Interviewer: An arginine sits on a loop of our target, near a helix bearing leucines and alanines. The target is a RAP domain-containing protein from Emiliania huxleyi, possibly just one domain, and the binder is a nanobody.

The target sequence is: MQDTQVTISEFQRSVAVALAAVQHGFEEEHLEPRTGYSIDLALPSSRVAVEVDGPSHFLLPDGRGVRKPNGSTLLKRRLLAAAGWRVISVPFYEWDGFATAKERQTYLQGAVAPLLG

The starting nanobody is: QVQLVESGGGLVQAGGSLRLSCAASGFTGRIDIMHWYRQAPGKEREWVAAINSEIGSTHYADSVKGRFTISRDNAKNTVYLQMNSLKPEDTAVYYCNVWILGDDGSIPEYWGQGTQVTVSS

How do they meet?

Designer: That arginine is the target's R34, in a stretch running from P33 to Y37. The helix presents L75, R78, L79, A82 and A83, and the nanobody's CDR loops reach across both. Numbering is sequential along each chain, without an antibody scheme. Every structure and binding effect here is computed rather than measured.

Interviewer: Each mutant is compared with the parent sequence, the best so far. True or false: E109D, in CDR3, changes predicted binding very little.

Designer: True. E109 forms a salt bridge with the target's R34, while the shorter aspartate makes no lasting contact. The bridge seems dispensable, and the parent sequence stays.

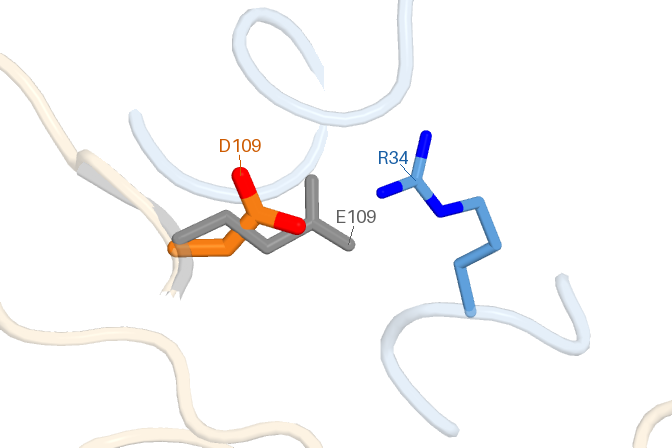
E109D beside target R34, with the old side chain gray, the new one orange and target residues blue. The close-ups each come from a single predicted structure, whose polar contacts are dashed; the text counts only contacts that most of the models share.

Interviewer: If the CDR2 mutant I55K were built, would it beat the parent sequence?

Designer: Probably not; it is predicted to fall far short. I55 rests against the target's Y37, and with lysine no reliable binding arrangement emerges. A flexible, charged side chain is probably a poor partner for that ring.

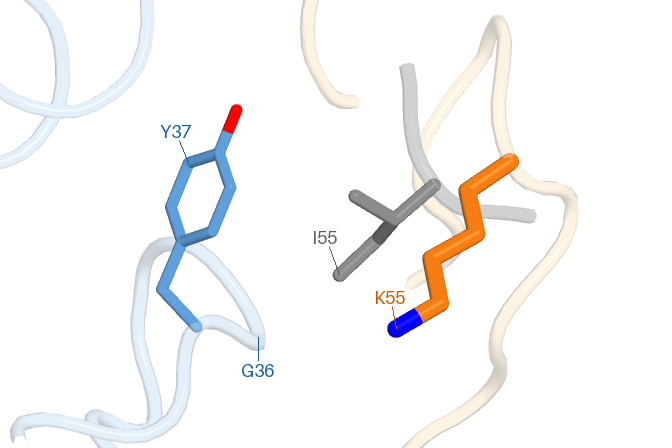
I55K laid onto the earlier pose, near target G36 and Y37.

Interviewer: Which way does predicted affinity move with W99F, in CDR3?

Designer: Sharply downward. W99 spans the target's loop and helix, touching R34, T35, L79, A82 and A83. The phenylalanine mutant cannot be placed with confidence, perhaps because a single ring is too small to join those surfaces.

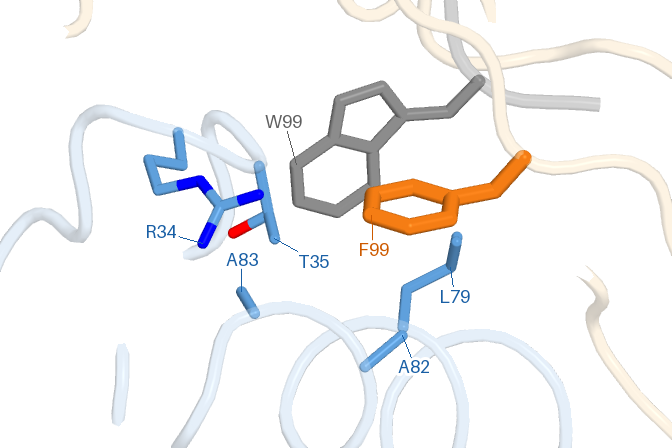
W99F with target R34, T35, L79, A82 and A83.

Interviewer: Is D32Y, in CDR1, a predicted upgrade or downgrade?

Designer: An upgrade. Aspartate lies against the target's L79, while tyrosine reaches L75 too, although the binder's E54 loses its hydrogen bond to target S72. Removing a charge beside leucines plausibly helps. This becomes the parent sequence.

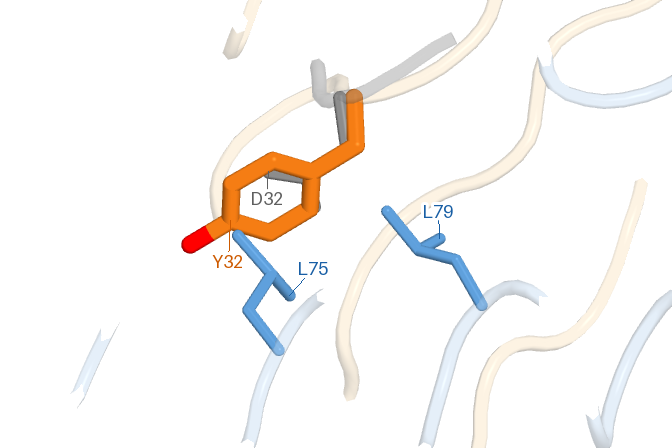
D32Y with target L75 and L79.

Interviewer: True or false: Y32R, combined with L101W and I107V in CDR3, leaves predicted binding about the same.

Designer: False; it deteriorates badly. In the parent sequence, Y32 covers the target's L75 and L79, L101 grazes R78, and I107 meets R78, L79 and A82. The mutant has no dependable pose. Added charge, added bulk or lost packing could each be responsible.

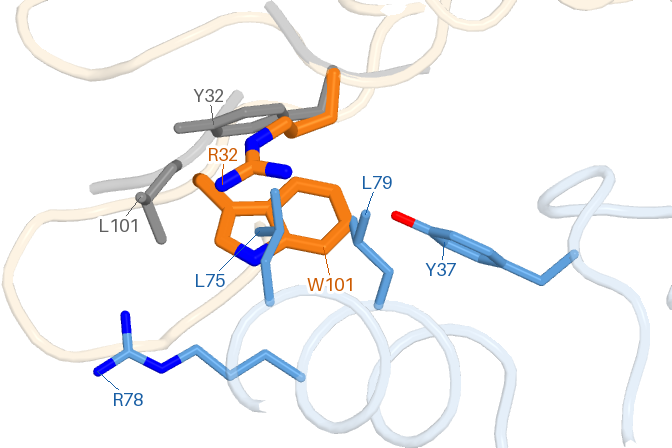
Y32R and L101W laid onto the earlier pose, near target Y37, L75, R78 and L79.

Interviewer: Would I55V and H59A in CDR2, with G105S in CDR3, outdo the parent sequence?

Designer: Probably not; the prediction is weaker. Valine still meets the target's Y37. Alanine keeps contact with target P33 but loses histidine's hydrogen bond to its backbone. S105 bonds through its own backbone to target R78, which glycine only brushes, and the binder's N52 and S57 gain contacts with target Y37 and G36, respectively. These gains evidently don't compensate, though no single mutation can be blamed.

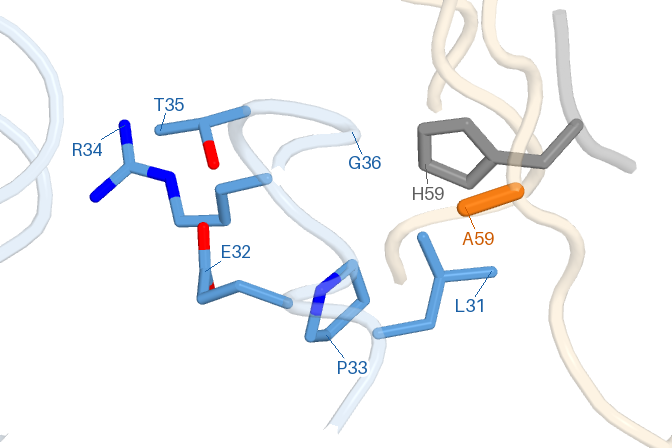
H59A beside the target stretch from L31 to G36.

Interviewer: Where does computed affinity go with I107P?

Designer: Nowhere much. Proline keeps isoleucine's contact with the target's A82 but gives up R78 and L79. The binder's L101 settles against R78, which may offset the loss. I107 stays.

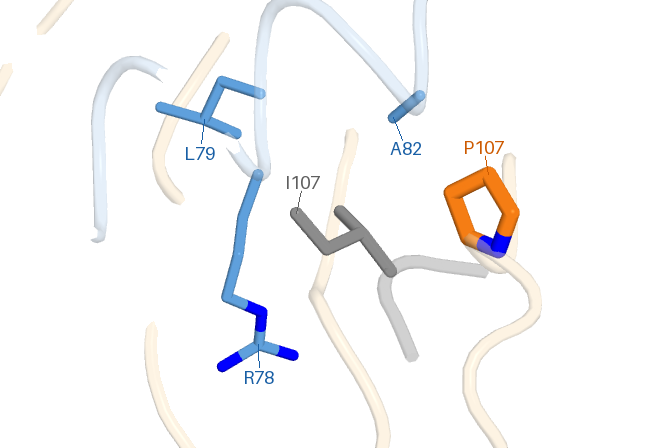
I107P with target R78, L79 and A82.

Interviewer: For modelled binding, is W99Y a step up or down?

Designer: A long step down. Here tryptophan touches the target's R34, T35, A82 and A83, whereas tyrosine yields no trustworthy complex. A hydroxyl apparently cannot stand in for the broader double ring.

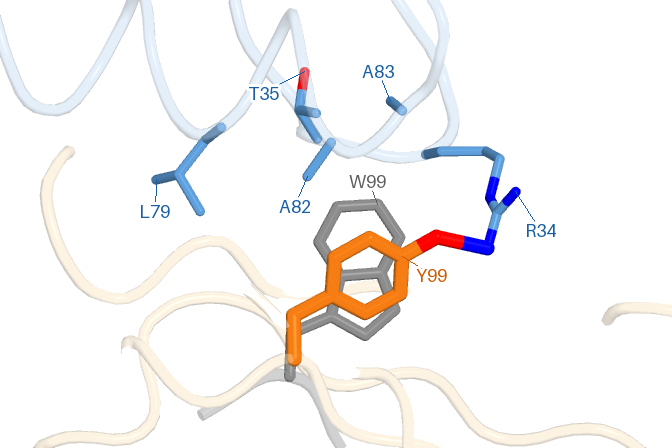
W99Y with target R34, T35, L79, A82 and A83.

Interviewer: True or false: Y32A makes little difference to predicted binding.

Designer: False; it improves. Alanine gives up the target's L75 and only skims L79, and the binder's I33 loses L79 too. However, the binder's L101 now reaches L75, and the G105 backbone hydrogen-bonds to target R78. Perhaps removing the ring lets CDR3 settle against the helix. Both tyrosine and alanine improve on aspartate, so losing the charge may matter more than size. A32 is carried forward.

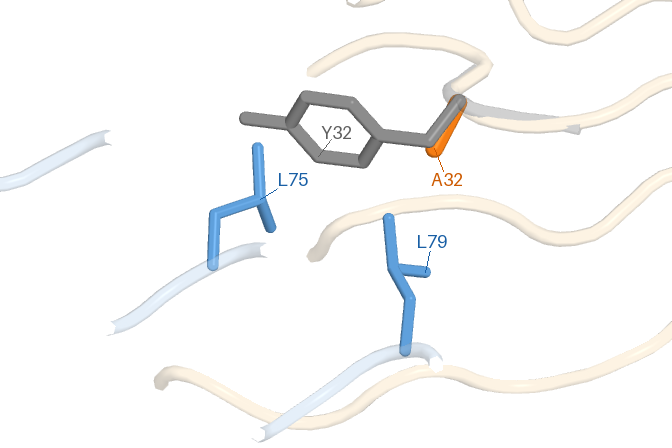
Y32A with target L75 and L79.

Interviewer: Assuming W99R were made, would it beat this parent sequence?

Designer: Probably not; it is expected to trail badly. Of tryptophan's partners on the target, arginine retains only A82. The binder's own Y37 gains a hydrogen bond to target R34, while H59 gains contact with target L31 and loses its bond to P33. A narrow, charged side chain seems ill suited to this largely nonpolar patch.

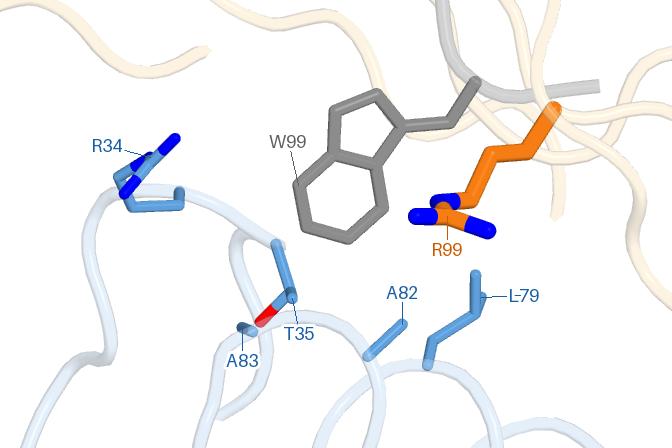
W99R with target R34, T35, L79, A82 and A83.

Interviewer: And which way does predicted affinity move with W99F, now that position 32 is alanine?

Designer: Downward. Phenylalanine holds the target's A82 and A83 but loses R34 and T35. New contacts from the binder's I33, Y37 and H59, to target L79, R34 and L31 respectively, don't make up for it. This supports the idea that tryptophan's value lies in spanning helix and loop.

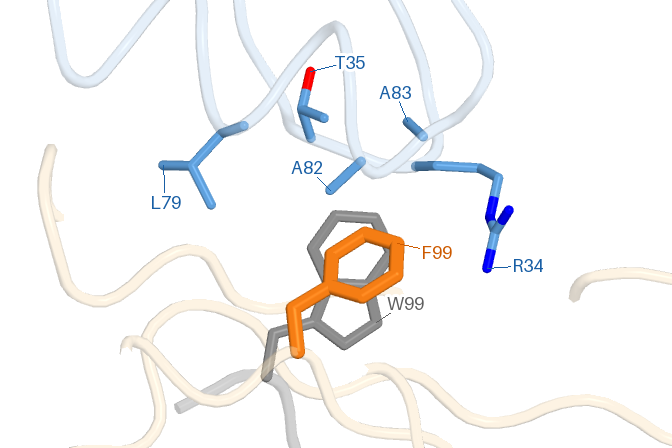
W99F in the A32 background, with target R34, T35, L79, A82 and A83.

Interviewer: Take A32V and H59S, plus P108E in CDR3. Upgrade or downgrade in the predictions?

Designer: An upgrade. Valine sits against the target's L79 more fully than alanine, and the binder's I33 regains that leucine, though G105 loses its bond to target R78. Serine preserves histidine's packing and backbone hydrogen bond at target P33. Neither residue at 108 makes a steady contact. Better leucine coverage is a possible reason, but the mutations can't be credited separately. All three enter the parent sequence.

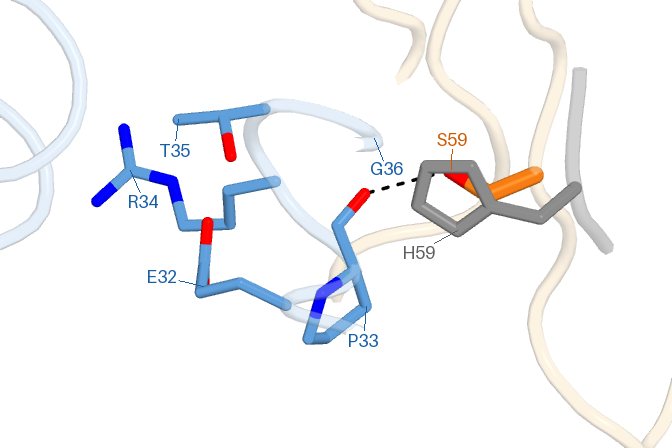
H59S beside the target stretch from E32 to G36.

Interviewer: True or false: I33T, in CDR1, hardly alters computed binding.

Designer: False; it weakens. Isoleucine contacts the target's T35 and L79, while threonine merely brushes L79. The binder's V32 picks up target L75, but I107 loses R78. The smaller, more polar side chain probably fills the gap between loop and helix less well.

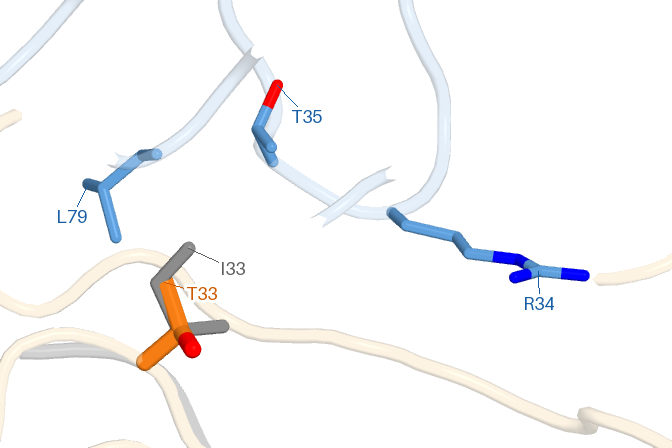
I33T with target R34, T35 and L79.

Interviewer: Would H35Y in CDR1, together with I55N and S59Y, bind better than the parent sequence?

Designer: Probably not; it is predicted to be far weaker, with no convincing pose. In the parent sequence, H35 and S59 hydrogen-bond to the target's backbone at R34 and P33, and I55 meets its Y37. Tyrosines might crowd the loop, and asparagine removes nonpolar surface, but their effects are entangled.

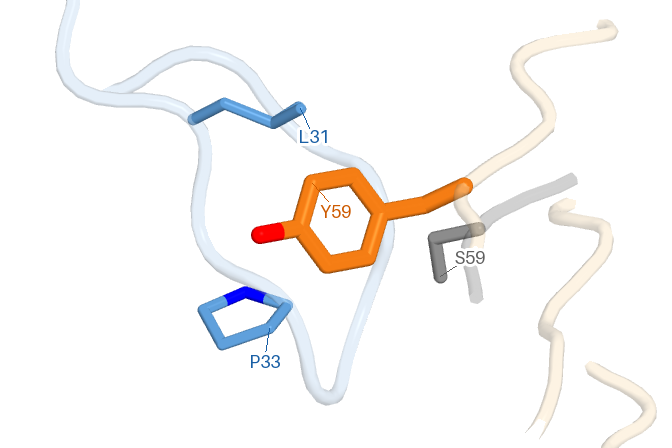
S59Y near target L31 and P33.

Interviewer: Which direction does expected affinity take with G105Q?

Designer: It stays about level. Glycine scarcely reaches the target's R78, whereas glutamine leans on it and adds a hydrogen bond through its own backbone. The contacts don't explain the lack of gain, and glycine stays.

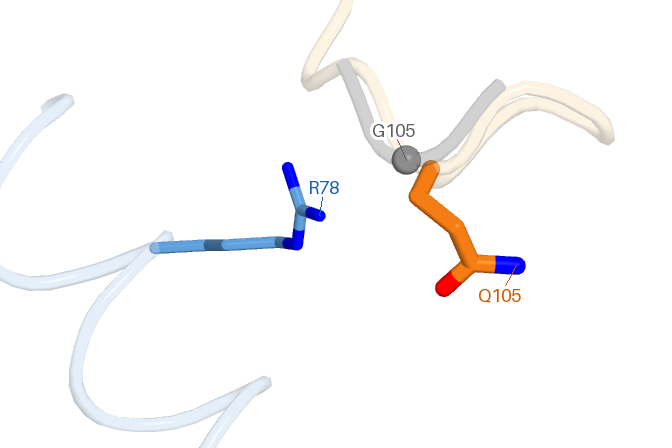
G105Q with target R78.

Interviewer: Is I55S modelled as an upgrade or a downgrade?

Designer: A large downgrade. Isoleucine's contact with the target's Y37 disappears, and serine finds no stable replacement. Together with the lysine result, this suggests that the ring needs a substantial hydrophobic partner.

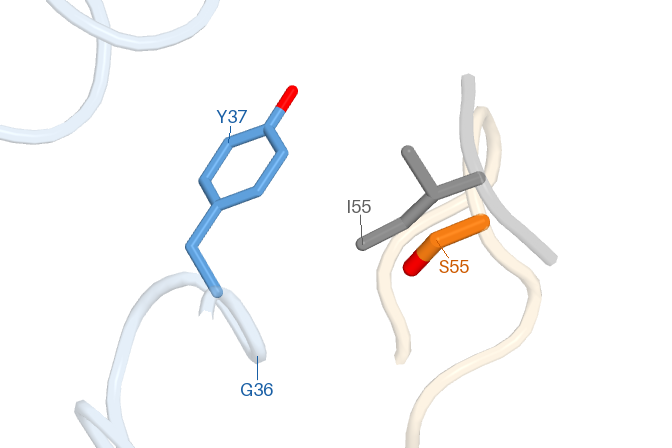
I55S with target G36 and Y37.

Interviewer: True or false: G105K changes predicted binding very little.

Designer: True. Lysine lies along the target's R78, where glycine makes only a glancing contact. As with glutamine, extra contact brings no clear benefit, and even a like charge seems tolerated.

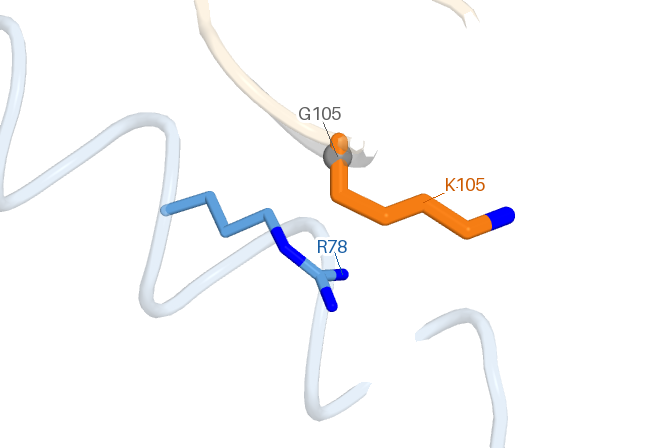
G105K with target R78.

Interviewer: Which design comes out best overall?

Designer: The one carrying D32V, H59S and P108E relative to the start. It is predicted to bind far better than the starting nanobody, with moderate confidence in the interface.

Its sequence is: QVQLVESGGGLVQAGGSLRLSCAASGFTGRIVIMHWYRQAPGKEREWVAAINSEIGSTSYADSVKGRFTISRDNAKNTVYLQMNSLKPEDTAVYYCNVWILGDDGSIEEYWGQGTQVTVSS

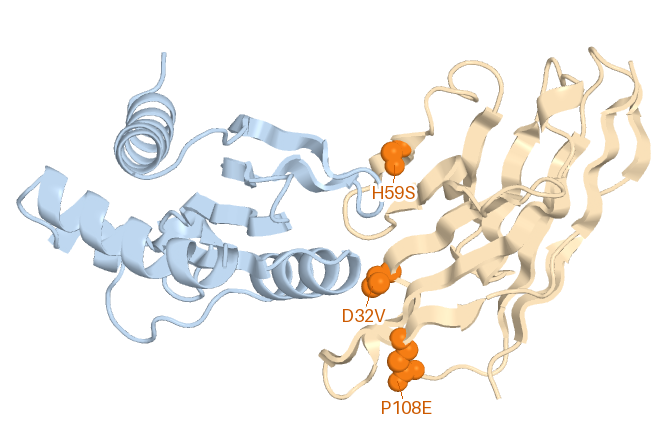
The final complex, with the target pale blue, the binder pale orange and side chains that differ from the start as orange spheres.

Interviewer: So what does this target want from a binder?

Designer: The predictions favor hydrophobic side chains joining its loop to its helix. That means tryptophan at binder position 99, across target T35, L79, A82 and A83, and isoleucine at 33, between T35 and L79. They also favor isoleucine at 55 against target Y37, and a small, uncharged residue at 32 beside L79.

The best model keeps hydrogen bonds from the binder's H35, N52 and S59 to the target loop's backbone, though their individual worth is untested. Binder positions 105, 107 and 109 tolerate the single mutations tried, with no predicted gain. Avoid replacing W99, even with another aromatic, putting polar or charged residues at 55, or trading I33 for something smaller and more polar.